Biochemist: Our target is a DUF4249 family protein from Ignavibacteria, possibly just one domain of it, and the binder is a nanobody.

Target: MKKFLEILLITTMLLFFSLSCREEVIEPNIFVENVNDPVQLNERNSYTFLLNANSFSMDLTVFPFINSSRSRISVTLIDYQAGYAKLTIQDYDNRERYTYFAAEDISLYTDIIDGYIPESVIIRTEDFSGKIKIELRKSL

Starting nanobody: QVQLQESGGGLVQAGGSLRLSCVASGRTIGAVVMVWFRQAPGKERKFVAAIFKGKPTYAESVKGRFTISRDNAKNTVHLQMNSLKPEDTAVYYCHSFKNALSDSYWGKGTQVTVSS

Modelled complex:
Amino acid sequence: MKKFLEILLITTMLLFFSLSCREEVIEPNIFVENVNDPVQLNERNSYTFLLNANSFSMDLTVFPFINSSRSRISVTLIDYQAGYAKLTIQDYDNRERYTYFAAEDISLYTDIIDGYIPESVIIRTEDFSGKIKIELRKSL
Amino acid sequence: QVQLQESGGGLVQAGGSLRLSCVASGRTIGAVVMVWFRQAPGKERKFVAAIFKGKPTYAESVKGRFTISRDNAKNTVHLQMNSLKPEDTAVYYCHSFKNALSDSYWGKGTQVTVSS
Repeated sequence: MKKFLEILLITTMLLFFSLSCREEVIEPNIFVENVNDPVQLNERNSYTFLLNANSFSMDLTVFPFINSSRSRISVTLIDYQAGYAKLTIQDYDNRERYTYFAAEDISLYTDIIDGYIPESVIIRTEDFSGKIKIELRKSL
Repeated sequence: QVQLQESGGGLVQAGGSLRLSCVASGRTIGAVVMVWFRQAPGKERKFVAAIFKGKPTYAESVKGRFTISRDNAKNTVHLQMNSLKPEDTAVYYCHSFKNALSDSYWGKGTQVTVSS
């Protein structure tokens, strides 16, 4: 009788613990929850673009506040399914100086942009599905 | 001095096939992104297919019907279009740029007309 009550109590406690467990899944590189609703942070010497896309096409031009001819671009893409994202950087004469095509998972791409100030950034997607982060920052 | 020349367009019945070609001159296509776009009358230019590093990607509306491929020996990109529909009627443009450095070019286009 007493051992049965002890086993029942322990079993009930274990069931309560398993039922009380909340699983919070934090995916690496989830930057936004809203689908097809890009987020931009355009700060002094730092630009960030975040998108959670499902069959999304867009064309966005931004004018970052980078006051240097040397900057670093970074691209992360997870959960790629379809389409592409394209980044284009223009100088003060509207000459295209840099283009990056993203159509696969990218854990981290980085590159240095040197010899011009990035006056405008054009971010285009075409039937794009995936989670992408694009960063452009002043490099020292 | 870089030129892209599309060919292979024409009139075809619905359900038919066409093969478009884009021949590049003044650059080698092996290291660049190659893209097909199309533009129907009165509409904006829309993505069809792209190929980079031998990996293709497609617009949802053409997936399973169109195939993009590259022939490096002929410096040519092809678009095989099967099971054509009237909504595929458009001018088809070839587009090329280098990844990580911008050097962007467009062809003059080739007309594809799909009759019912």

Where is the site?

Structural biologist: Structures and outcomes here are all computed by comparing predicted complexes, not measured. Numbering is sequential along each chain, with no antibody scheme. The site spans target strands carrying Y84, K86 and R97 through F101, plus nearby loops. Binder V33, A50, F52 and F97 gather around target F101, while CDR3 follows the strand leading up to it.

Biochemist: If we make F97W in the binder, do we lose affinity?

Structural biologist: Yes, predicted affinity falls. In CDR3, F97 rests against target K86, T99 and F101. Tryptophan may be too bulky there, but the variant has no reliable pose to check. The start remains the working design.

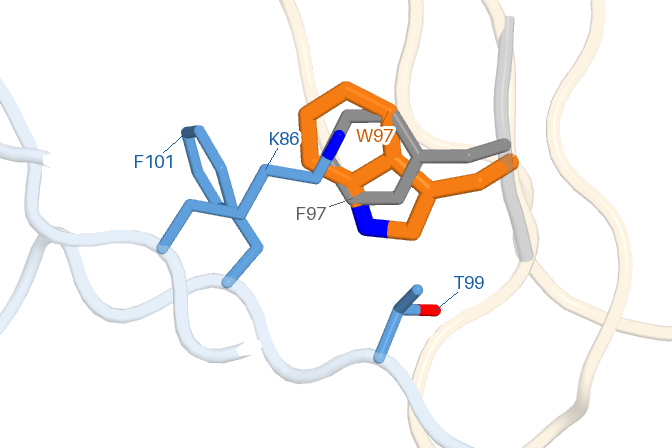
F97W beside target K86, T99 and F101, with the old side chain gray, the new one orange and target residues blue. Each close-up shows one of several predicted models, with close polar atoms joined by dashes; the text follows the consensus of the predictions, so the two can differ.

Biochemist: What does L101G do to binding strength?

Structural biologist: Predicted strength increases. This CDR3 leucine only grazes target R97, Y98 and T99, whereas glycine forms a backbone-to-backbone hydrogen bond with T99. Its flexibility probably lets the loop settle against the strand. L101G joins the working design.

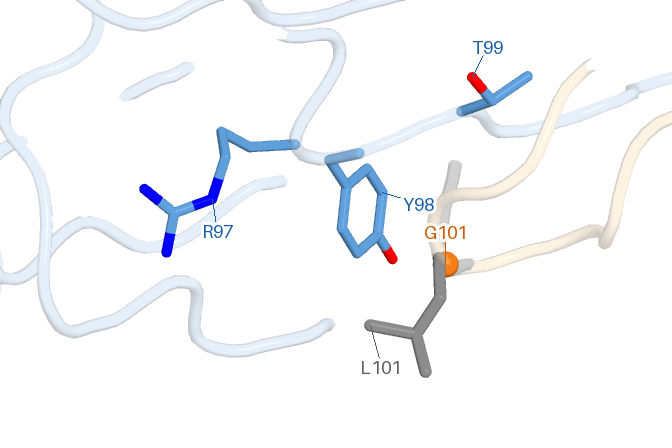
L101G beside target R97, Y98 and T99.

Biochemist: Is K55D+H95Q+K98T+N99L worth synthesizing for tighter binding?

Structural biologist: No, it is predicted to bind far worse, with no dependable pose. Beforehand, K55 in CDR2 forms a salt bridge with target E104, which aspartate could repel. In CDR3, H95 hydrogen-bonds to target K86, K98 brushes target T99, and N99 bonds to the backbone of target F101. Several polar contacts are at risk, so no single swap takes the blame.

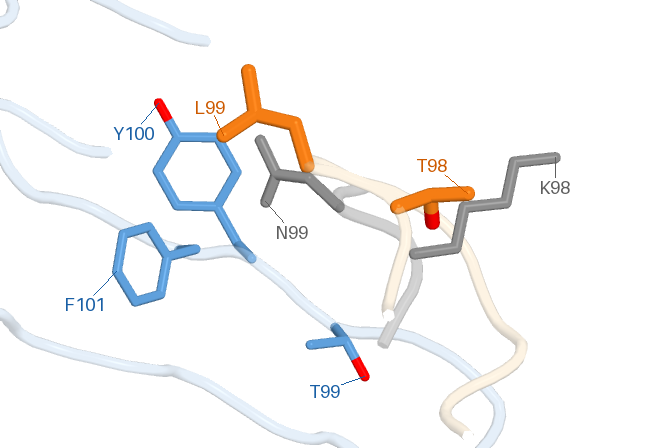
N99L and K98T beside target T99, Y100 and F101.

Biochemist: Should A59I be avoided?

Structural biologist: Yes, modelled binding drops. Isoleucine at this CDR2 position presses against target D127, which alanine hardly reaches. However, binder T57 loses its hydrogen bonds to target Y80 and the G83 backbone, so the added bulk seems to unsettle its neighbour.

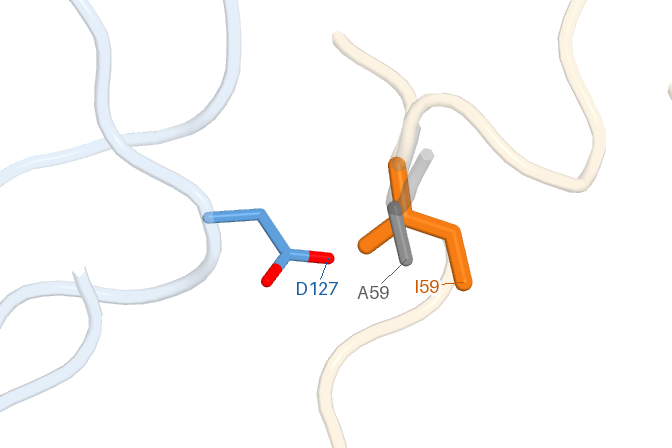
A59I beside target D127.

Biochemist: Does F97Q+S102Y strengthen or weaken the complex?

Structural biologist: It weakens it greatly in the prediction. Glutamine removes the ring lying against target K86, T99 and F101, and tyrosine adds bulk where CDR3's small serine meets target R97. Either could hurt, and there is no trustworthy pose to consult.

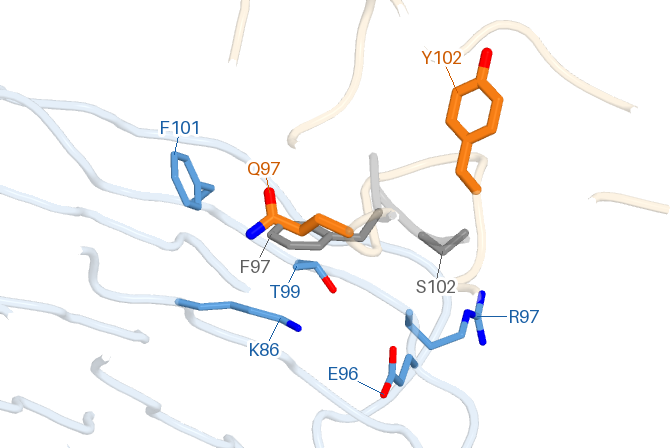
F97Q+S102Y laid onto the earlier design's pose, beside target K86, E96, R97, T99 and F101.

Biochemist: Is V35A an improvement over the working design?

Structural biologist: No, it is a large predicted step backward. V35 in CDR1 only skims target Y84, yet the alanine design cannot be placed reliably. So faint a contact doesn't explain the loss; perhaps valine also supports the surrounding binder side chains.

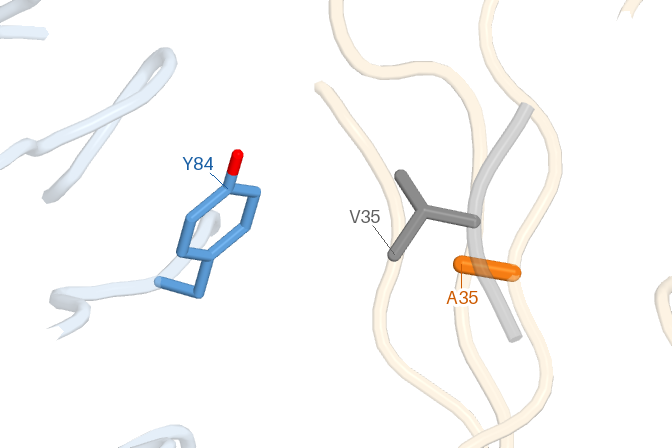
V35A beside target Y84.

Biochemist: Do we lose affinity with T57N+F97N+N99Y+S102M?

Structural biologist: Yes, computed affinity falls sharply, and no clear pose emerges. These swaps alter CDR2's hydrogen-bonding partner for target Y80 and G83, along with CDR3 side chains touching target K86, R97 and T99 through F101. Their effects can't be separated.

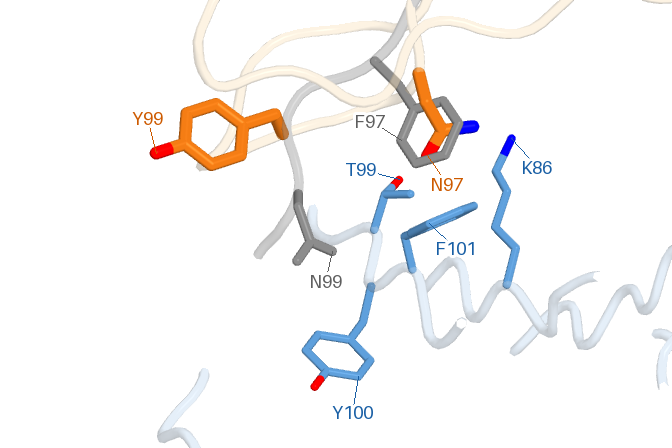
F97N and N99Y laid onto the earlier design's pose, beside target K86, T99, Y100 and F101.

Biochemist: What is the impact of V35I+P56T+A100H+D103G?

Structural biologist: Predicted binding strength increases. The longer I35 now sits against target Y84. H100 in CDR3 keeps alanine's backbone bond to target T99, trades contact with target Y98 for Y100 and Y109, and hydrogen-bonds to Y109. Binder position 56 still has no stable contact, and G103 just reaches target E96. Binder K98 and G101 add backbone bonds to T99, and T57 settles onto target G83. Better packing may explain the gain, but the credit is shared, and all four swaps carry forward.

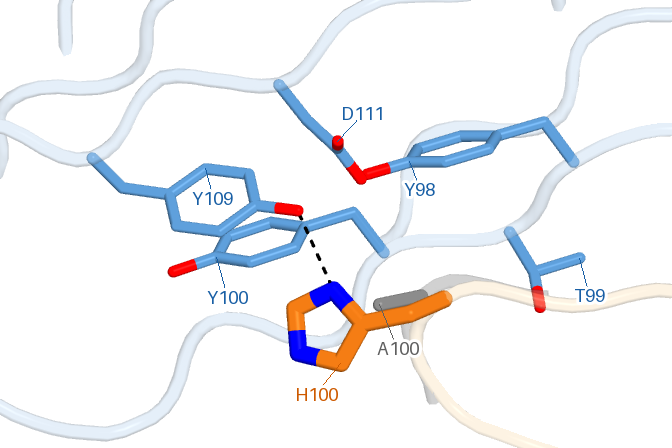
A100H beside target Y98, T99, Y100, Y109 and D111.

Biochemist: Would F97M be worth making for tighter binding?

Structural biologist: No, it is expected to bind far worse, and its pose is uncertain. Methionine is hydrophobic but flexible and not aromatic. Taken with the tryptophan result, this suggests that target K86, T99 and F101 suit a flat ring of phenylalanine's size.

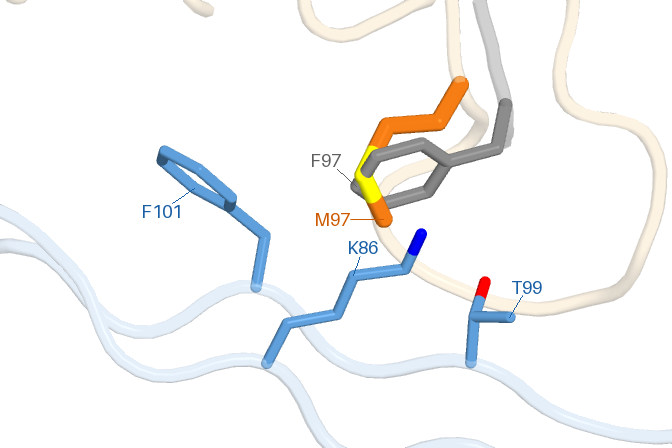
F97M beside target K86, T99 and F101.

Biochemist: Should we avoid N99Y on its own?

Structural biologist: Yes, predicted binding drops. Asparagine nestles against target Y100 and F101 and hydrogen-bonds to the F101 backbone. Tyrosine manages only a backbone-to-backbone bond there, and binder H100 loses its bond to target Y109. A compact polar side chain apparently fits better.

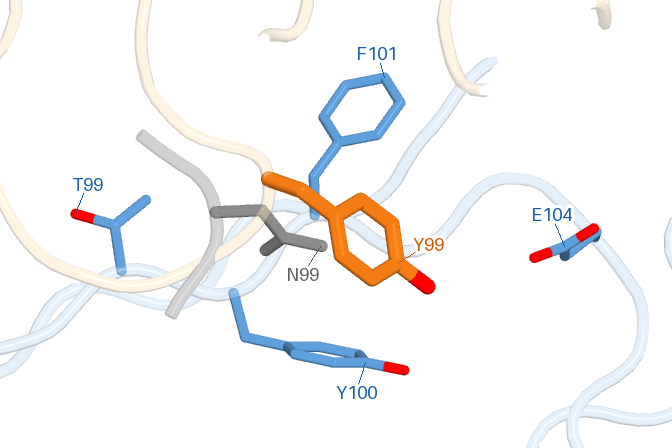
N99Y beside target T99, Y100, F101 and E104.

Biochemist: Does I35V+T57G+N99L+S104R make the complex stronger or weaker?

Structural biologist: Much weaker, as modelled, and the pose shifts. Binder residue 35 moves from target Y84 to F101, and G57 loses threonine's hold on target G83. L99 leaves target F101, bonding to the T99 backbone and touching Y100 and Y109. R104 in CDR3 forms a salt bridge with target E96, which serine only grazed, but approaches the like-charged target K86. Binder F52 and H95 also lose their contacts. New ones, including binder Y58's backbone bond to G83, evidently don't compensate.

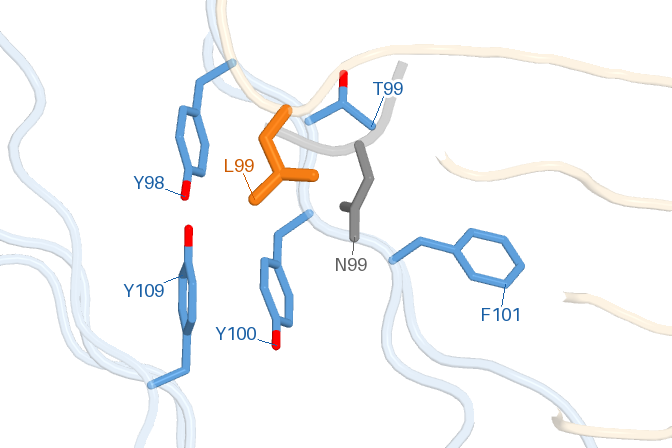
N99L beside target Y98, T99, Y100, F101 and Y109.

Biochemist: Does A31E+V32L improve on the working design?

Structural biologist: Yes, it is a predicted improvement, and both swaps stay. Neither CDR1 position contacts the target consistently, before or after. Binder K98 and G101 even give up their added bonds to target T99, and N99 comes away from target Y100. The contacts don't explain this gain.

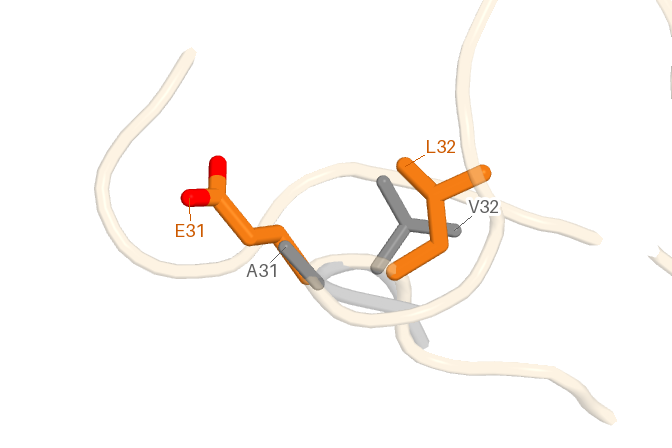
A31E+V32L, with no target residue near enough to draw.

Biochemist: If we make H100G, does affinity suffer?

Structural biologist: No, predicted affinity rises, so G100 is kept. Histidine's contacts with target Y100 and Y109 vanish, as does framework F47's with target D127, but the backbone bond to target T99 survives. Meanwhile binder I35 and A50 close onto target F101, and N99 regains target Y100. A more pliable loop may let those residues seat better.

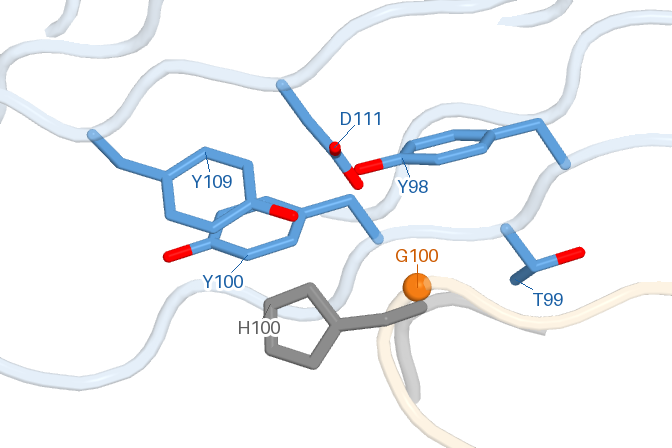
H100G beside target Y98, T99, Y100, Y109 and D111.

Biochemist: How does T57H affect binding strength?

Structural biologist: Computed strength decreases. Histidine hydrogen-bonds to target Y80 and touches target F101 and A103, but gives up threonine's packing and hydrogen bond at target G83. A short side chain with a hydroxyl seems better matched to that exposed backbone.

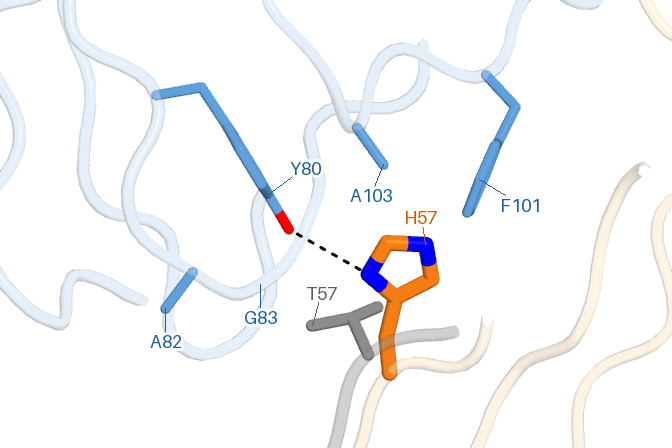
T57H beside target Y80, A82, G83, F101 and A103.

Biochemist: Is I35V+T57I worth synthesizing?

Structural biologist: No, predicted binding is far worse. V35 retreats from target F101 and scarcely meets Y84. I57 touches target G83 and F101 but has no hydroxyl for the hydrogen bond. Binder K55 abandons its salt bridge with target E104 for contacts with Y80 and A103. Binder G103 loses a backbone bond to target E96, though K98 regains one to target T99. Either swap could be responsible.

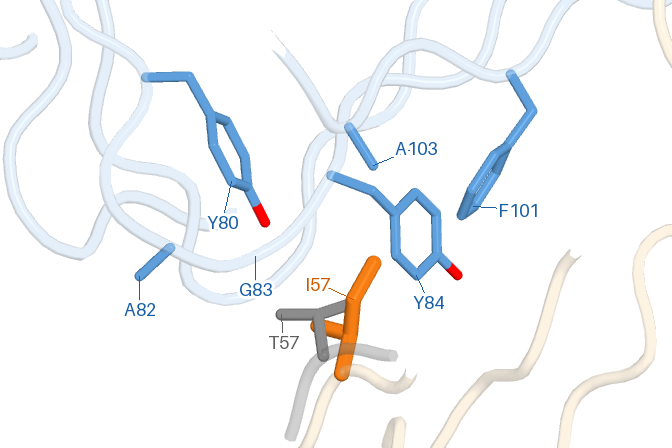
T57I beside target Y80, A82, G83, Y84, F101 and A103.

Biochemist: Which design comes out best overall?

Structural biologist: The one carrying A31E+V32L+V35I+P56T+A100G+L101G+D103G. It is predicted to bind far better than the start, with a confidently modelled interface.

Final nanobody: QVQLQESGGGLVQAGGSLRLSCVASGRTIGELVMIWFRQAPGKERKFVAAIFKGKTTYAESVKGRFTISRDNAKNTVHLQMNSLKPEDTAVYYCHSFKNGGSGSYWGKGTQVTVSS

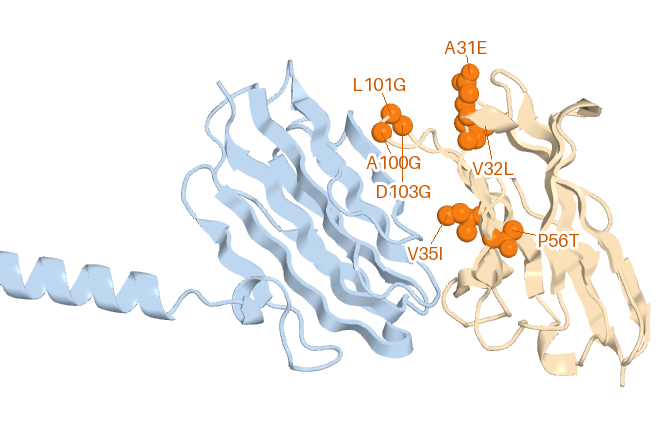
The whole final complex, with the target pale blue, the binder pale orange and side chains that differ from the start as orange spheres.

Biochemist: So what does this target want from a binder?

Structural biologist: The predictions favor a hydrophobic cluster around target F101, built from binder V33, I35, A50, F52 and F97, with I35 and F47 covering target Y84. Position 97 prefers phenylalanine to tryptophan or methionine.

Around that cluster, they favor well-matched polar side chains: binder K55 for target E104, T57 for the target G83 backbone, H95 for target K86, and N99 for the target F101 backbone. In CDR3, glycines at 100 and 101 bond backbone to backbone with target T99, while G103 and S104 hold target E96.

They argue against shrinking binder position 35 to alanine, enlarging 59 to isoleucine, or replacing T57, F97 or N99. Extra side-chain contact tends not to pay here when it displaces the hydrogen bonds that T57 and N99 make to the target's backbone.